Redesigning a nanobody interface on a bacterial glycosyl transferase

The target is a domain from a bacterial family 1 glycosyl transferase, and the binder, a nanobody, covers a mixed patch of its surface. One part is the exposed face of a helix, where the target's I62, A63, I66 and Y70 offer greasy contacts and S64 and N67 add polar ones. Target R103 lies at one edge. On the other side are target E61, the strand residue L55, and a charged loop containing R46, D48, Y49, P50 and D51. In this document, binding effects are inferred by computation; none has been observed in an experiment.

Target sequence: MKKIALIGNYPPRKCGIATFTHDLNEGLKAAGVLMVVIAINDGIARYDYPDDVGLQIEQNEIASYINAAYYLNTNEFDAIILQHEFGIFGGPDGQHVIQLLRRLRIPVITTFHTILDDPSDSTAKKFF

Starting nanobody sequence: QVQLVESGGGLVQAGGSLRLSCAASGFTFSRTMMHWYRQAPGKEREWVAAISPSGGNTHYADSVKGRFTISRDNAKNTVYLQMNSLKPEDTAVYYCNVLARPSGRVYEQYWGQGTQVTVSS

Residues are numbered sequentially along each chain, so the nanobody numbers are not those of a standard antibody scheme. In the starting model, the nanobody's M33, H35, S52, P53 and H59 (CDR1 and CDR2) covered the helix with help from framework residues Y37 and W47. Its CDR3 reached past L99 to the charged loop, where R105 met D48 and D51 and E108 met R46. This starting design was the first baseline.

Trial 1. The mutations were A50I + P53F, both in CDR2. Predicted affinity fell by a large margin, and the baseline stayed. In the baseline, the binder's A50 made only slight contact with target I66, while P53 rested against target Y70. With both larger side chains in place, the model could no longer place the nanobody with confidence, so no new contacts can be read. Added bulk may have been poorly accommodated here, but the pair does not show which mutation mattered.

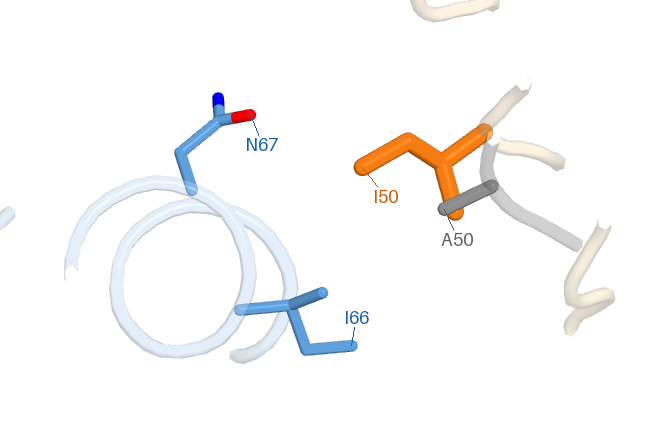
Close-up of A50I with target residues I66 and N67; the old side chain is gray, the new one orange and the target's residues blue. Only one of the repeated predictions is pictured each time, with dashes for its possible hydrogen bonds; the text goes by what most predictions agree on, which may be fewer bonds.

Trial 2. R105I changed a CDR3 residue facing the charged loop. It is predicted to be harmful, and the baseline was kept. Binder R105 had formed salt bridges with target D48 and D51, and its side chain had hydrogen-bonded to the backbone of Y49 and P50. Isoleucine has neither charge nor hydrogen-bonding groups, so it could replace none of this, which probably explains the loss. The modelled pose also became uncertain.

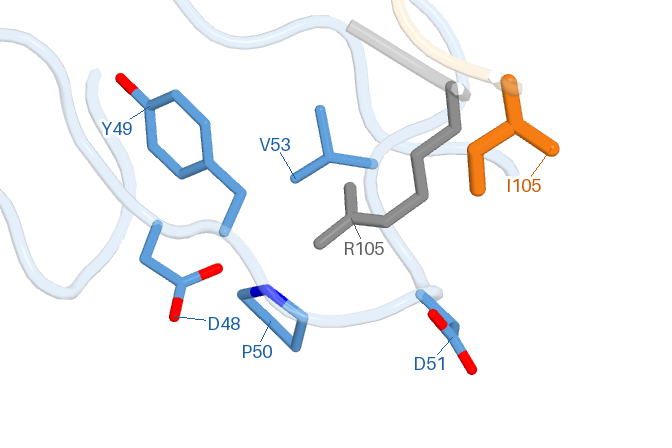
Close-up of R105I with target residues D48, Y49, P50, D51 and V53.

Trial 3. S52F put a large aromatic side chain into CDR2. Predicted affinity fell steeply, leaving the baseline unchanged. The small S52 had sat against target Y70. One might expect a ring to stack well on a tyrosine, yet the model lost its confident placement of the complex. The likeliest inference is one of size: the space beside Y70 seems to suit a small residue.

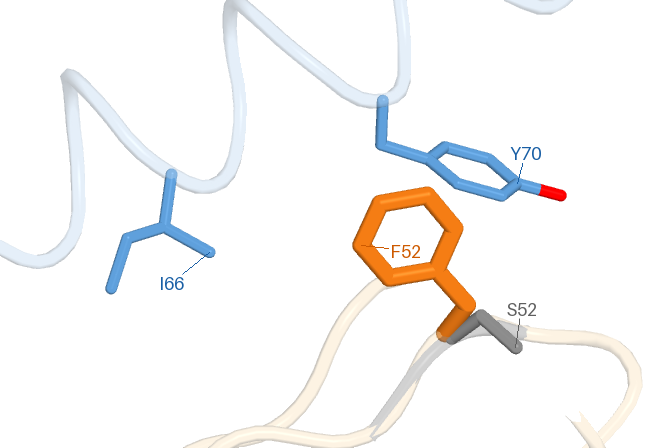
Close-up of S52F, laid onto the earlier design's pose, with target residues I66 and Y70.

Trial 4. V106R replaced a small nonpolar CDR3 residue with a long, positively charged one. The mutation is predicted to be strongly harmful, so the baseline carried on. V106 had made only marginal contact with target Q56, so little was there to lose. The harm more likely came from what was added, a bulky charge in a spot held by a compact nonpolar side chain. No reliable pose was available to test that idea.

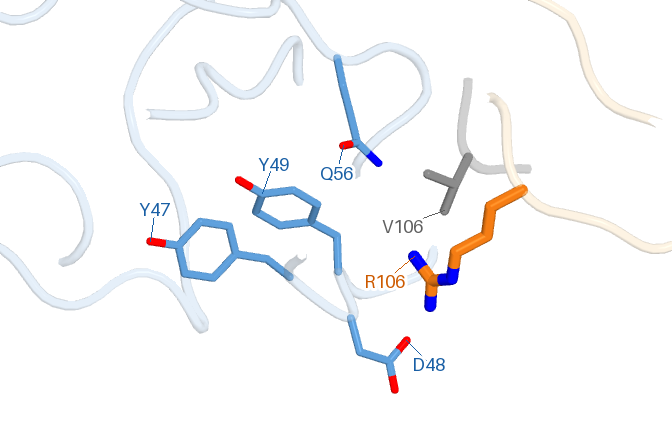
Close-up of V106R, laid onto the earlier design's pose, with target residues Y47, D48, Y49 and Q56.

Trial 5. Y107R + Q109N altered two nearby CDR3 positions. Together they brought a large predicted drop in affinity, and the baseline stood. The binder's Y107 had packed against target L55, and Q109 against target E61. Arginine gives up the aromatic ring, and asparagine is shorter than glutamine; either change could have weakened the interface. Because the two were made together and the model gave no dependable pose, the blame cannot be divided.

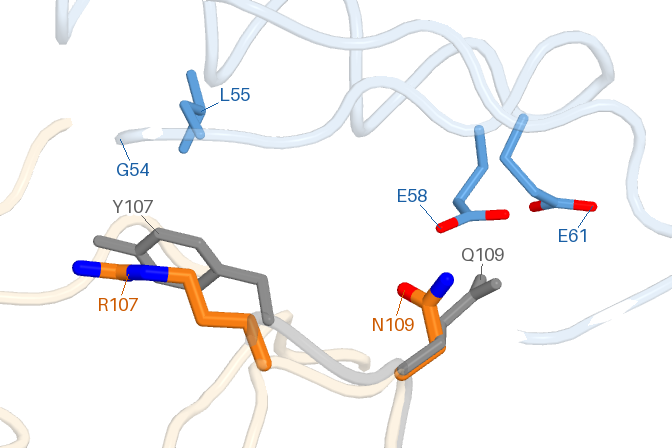
Close-up of Y107R + Q109N, laid onto the earlier design's pose, with target residues G54, L55, E58 and E61.

Trial 6. H35E + P53I changed one residue in CDR1 and one in CDR2. The outcome was a much lower predicted affinity, and the baseline did not move. Binder H35 had packed on target A63 and I66 while hydrogen-bonding to N67, and P53 had again rested on Y70. Glutamate would bring a negative charge to a largely nonpolar part of the helix, a plausible source of trouble. Even so, P53I may have contributed, and the complex was not confidently modelled.

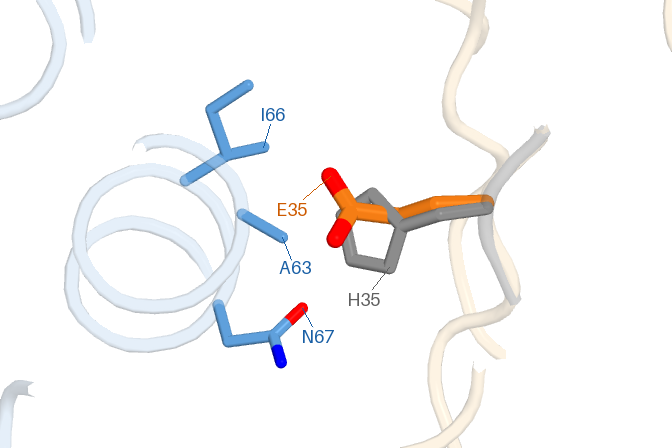
Close-up of H35E, laid onto the earlier design's pose, with target residues A63, I66 and N67.

Trial 7. R101Y exchanged a charged CDR3 residue for an aromatic one. Predicted affinity rose by a large margin, and the mutant became the new baseline. R101 had done little beyond brushing target G54. Y101 packed on target L55 and Q56, and its side chain hydrogen-bonded to the backbone of Q56. Nearby, binder Y107 moved its packing from L55 to Q56 and E58, and Y37 gained contact with E61. The probable reason is that tyrosine combines a broad nonpolar ring with a polar group, so it could use both features of this strand.

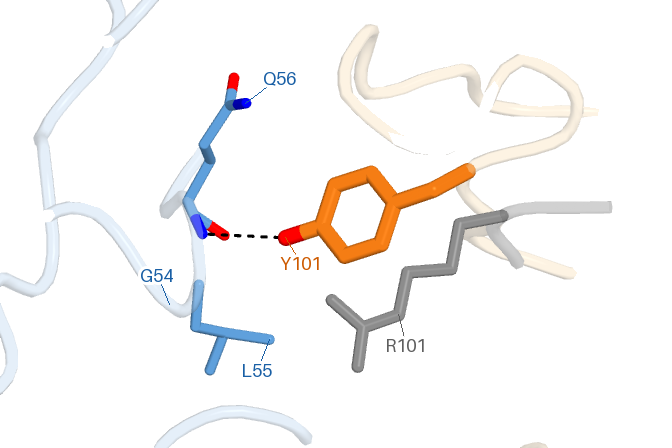
Close-up of R101Y with target residues G54, L55 and Q56.

Trial 8. H35Q returned to the CDR1 position facing the helix, this time as a single mutation. It is predicted to be strongly harmful; the R101Y design remained the baseline. H35 still packed on target A63 and I66 and hydrogen-bonded to N67. Glutamine is neutral and can form hydrogen bonds, so charge alone cannot account for the sensitivity of this position. Losing the aromatic ring may matter, but without a confident pose the contacts leave the cause open.

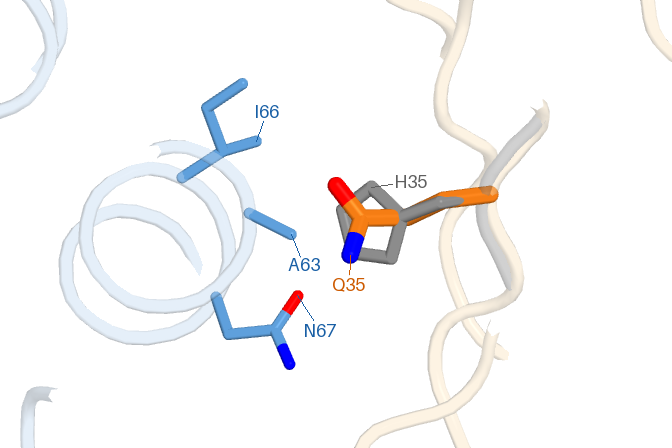
Close-up of H35Q, laid onto the earlier design's pose, with target residues A63, I66 and N67.

Trial 9. P53L + L99Y paired a CDR2 mutation with one in CDR3. Predicted affinity dropped sharply, and the baseline was retained. P53 had contacted target Y70, and L99 had packed on target A63 and S64, two small residues on the helix. Tyrosine is bulkier than leucine and may have been too large for the site at 99. That remains tentative, since P53L was present too and the modelled placement was unreliable.

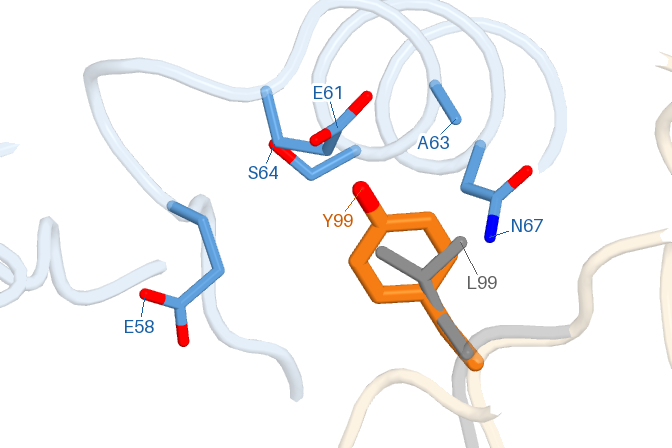
Close-up of L99Y, laid onto the earlier design's pose, with target residues E58, E61, A63, S64 and N67.

Trial 10. H59E + L99I again joined a CDR2 mutation to one in CDR3. Predicted affinity rose, and the double mutant became the baseline. H59 had packed on target I66 and hydrogen-bonded to R103; E59 instead packed on R103 and formed a salt bridge with it. I99 kept the contacts of L99 with A63 and S64, while M33 lost its packing on I66. Opposite charges at 59 and R103 offer a sensible explanation for the gain, although the pair was never separated and L99I may have helped.

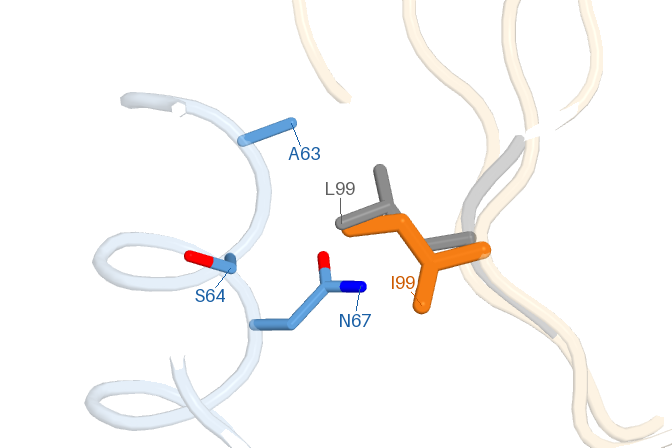
Close-up of L99I with target residues A63, S64 and N67.

Trial 11. S52F + Y107Q combined the earlier phenylalanine in CDR2 with a new CDR3 mutation. The pair is predicted to be harmful, so the baseline was unchanged. This time the complex could be modelled, and F52 still packed on target Y70. Q107 hydrogen-bonded to E58 and to the backbone of Q56, but it no longer packed on E58 or S64 as Y107 had. Contacts from binder Y37 and Q109 to E61 also disappeared. Glutamine's smaller nonpolar surface may explain part of the fall, with S52F a second suspect.

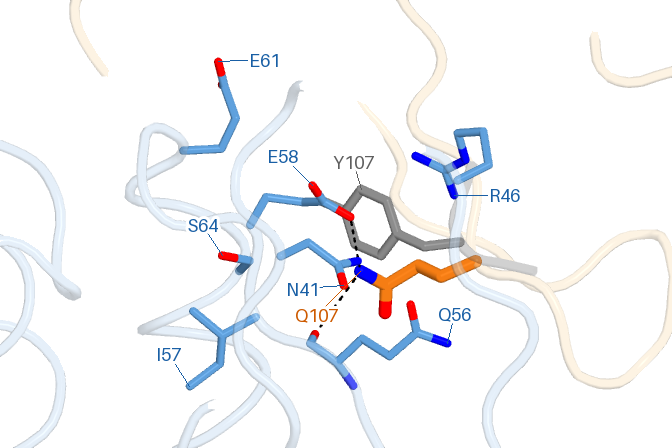
Close-up of Y107Q with target residues N41, R46, Q56, I57, E58, E61 and S64.

Trial 12. S52Y + I99T placed a different aromatic residue in CDR2 and a polar one in CDR3. Predicted affinity fell, and the baseline held. Y52 kept the contact with target Y70. T99 gained a hydrogen bond to N67 but gave up the packing of I99 on A63 and S64. M33 regained I66, whereas Y37 lost its packing on E61 and I62, and Y101 lost its hydrogen bond to the backbone of Q56. Threonine is less greasy than isoleucine, a likely handicap against A63, but S52Y could share responsibility.

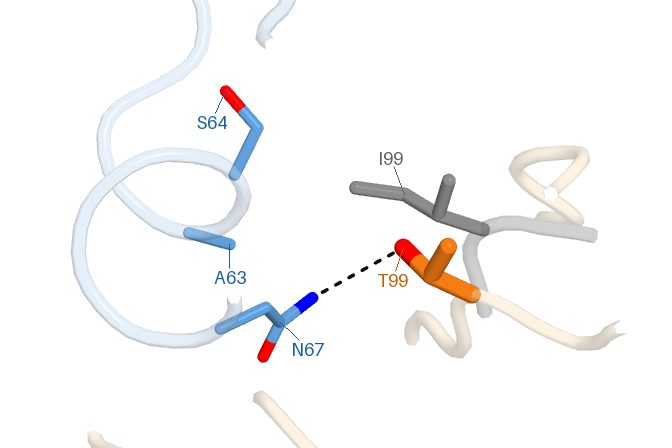
Close-up of I99T with target residues A63, S64 and N67.

Trial 13. Q109S shortened a polar CDR3 side chain next to target E61. Predicted affinity rose, and this design became the baseline. Q109 had both packed on E61 and hydrogen-bonded to it; S109 kept the hydrogen bond. Binder Y107 now packed on E61 and hydrogen-bonded to it as well, and R105 regained its salt bridge with D48 while losing some packing on D51. Y37 lost its contacts with E61. The smaller serine may have left room for Y107 to approach E61.

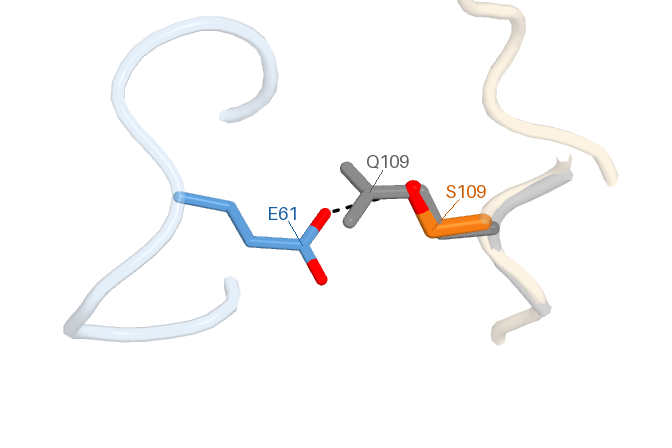
Close-up of Q109S with target residue E61.

Trial 14. H35L tried a purely nonpolar side chain at the CDR1 position. The mutation is predicted to be strongly harmful, and the baseline stayed in place. H35 had kept its packing on target A63 and I66 and its hydrogen bond to N67. Leucine could suit the first two residues but cannot hydrogen-bond to the third through its side chain. That loss is a reasonable partial explanation, though glutamine's failure shows that hydrogen-bonding ability alone is not enough. The model again lacked a trustworthy pose.

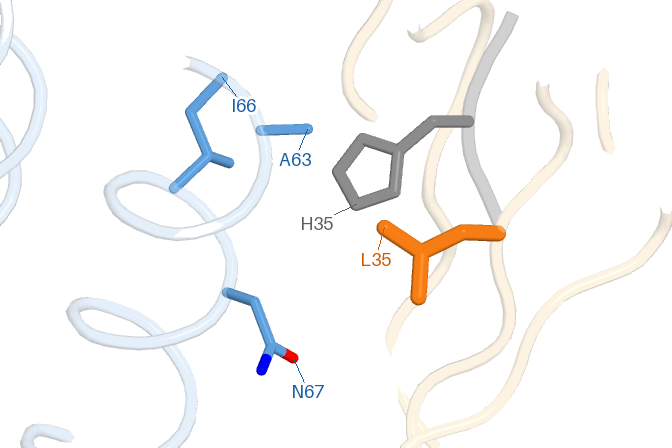
Close-up of H35L with target residues A63, I66 and N67.

Trial 15. E59R reversed the charge at a CDR2 position. Predicted affinity fell by a wide margin, and the baseline was kept. E59 had packed on target R103 and formed a salt bridge with it. Arginine would set one positive charge against another, so repulsion is the natural inference. The modelled complex lost its confident arrangement.

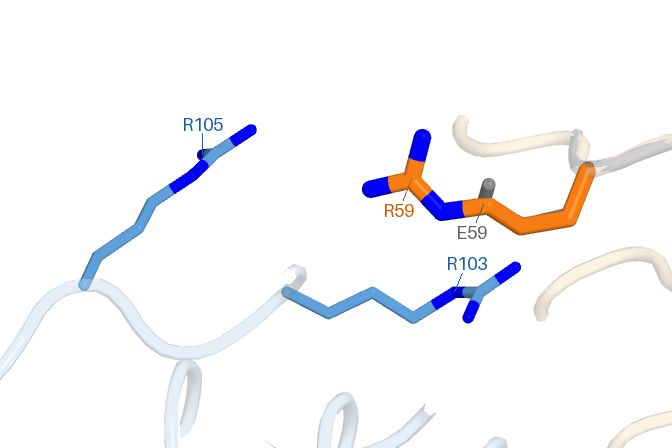
Close-up of E59R, laid onto the earlier design's pose, with target residues R103 and R105.

Trial 16. V106I made a nonpolar CDR3 side chain slightly larger. It is predicted to be harmless, with affinity about the same, and the baseline was not replaced. V106 had packed on target R46; I106 did so too and added contact with D48. Binder R105 also gained a hydrogen bond to the backbone of Y49. These extra contacts brought no clear predicted benefit. The similar character of the two side chains probably explains the near-even result.

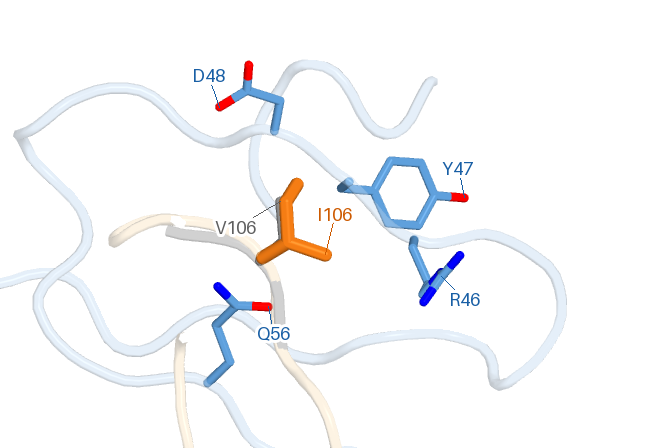
Close-up of V106I with target residues R46, Y47, D48 and Q56.

Trial 17. S109R introduced a long, positively charged side chain beside target E61. Predicted affinity fell, so the baseline remained the Q109S design. R109 did form a salt bridge with E61 and packed on it, where S109 had made a hydrogen bond. Y37 regained its hydrogen bond to E61, M33 touched I66, and R105 packed on D51. Against this, R105 lost its salt bridge with D48, V106 its packing on R46, and Y107 its hydrogen bond to E61. The larger side chain may have disturbed these neighbours, at a cost the new charge pair did not repay.

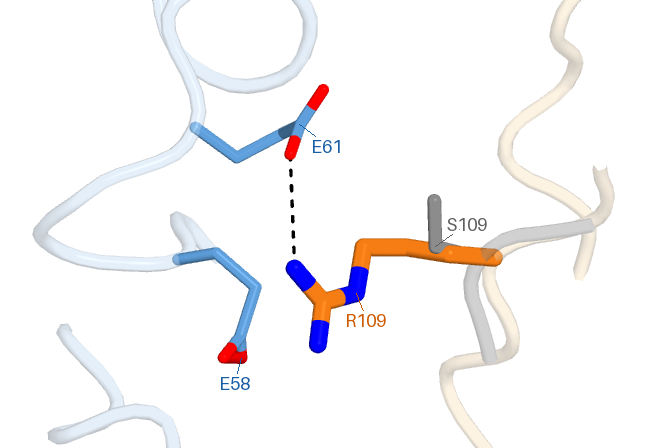
Close-up of S109R with target residues E58 and E61.

The best design overall was therefore the one from trial 13, which carries R101Y, H59E, L99I and Q109S. Its predicted affinity is far above that of the starting design, and its interface is modelled with confidence.

Final nanobody sequence: QVQLVESGGGLVQAGGSLRLSCAASGFTFSRTMMHWYRQAPGKEREWVAAISPSGGNTEYADSVKGRFTISRDNAKNTVYLQMNSLKPEDTAVYYCNVIAYPSGRVYESYWGQGTQVTVSS

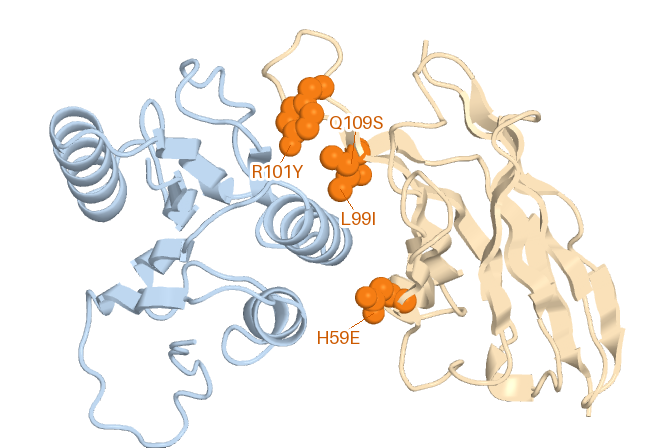
The whole final complex, with the target in pale blue, the binder in pale orange, and the side chains that differ from the start as orange spheres.

What this target wants from a binder, as far as the predictions go, is a close fit on the helix and well-matched charges around it. On the helix, they favor histidine at binder position 35, where glutamine and leucine each failed alone and glutamate failed in a pair. They favor a small residue at 52, since phenylalanine alone was strongly harmful and both pairs with an aromatic there also lost ground. Proline at 53 is the safer choice, although its replacements were tested only in pairs. At 99, a medium-sized nonpolar side chain suits A63 and S64; tyrosine and threonine appeared only in losing pairs. Framework residues Y37 and W47 also touch the helix, but neither was varied.

Toward the edges, the predictions favor a negative charge at 59 to meet R103, and clearly disfavor a positive one. Position 105 should keep its arginine for D48 and D51. Position 101 gains most from tyrosine against the strand, and tyrosine also looks preferable at 107, though its alternatives were never tested alone. A compact nonpolar residue fits at 106, where arginine was harmful. At 109, small and polar serine did better than glutamine or arginine beside E61. The broader lesson is that a new contact, even a salt bridge, is worth having only if the neighbouring contacts survive it.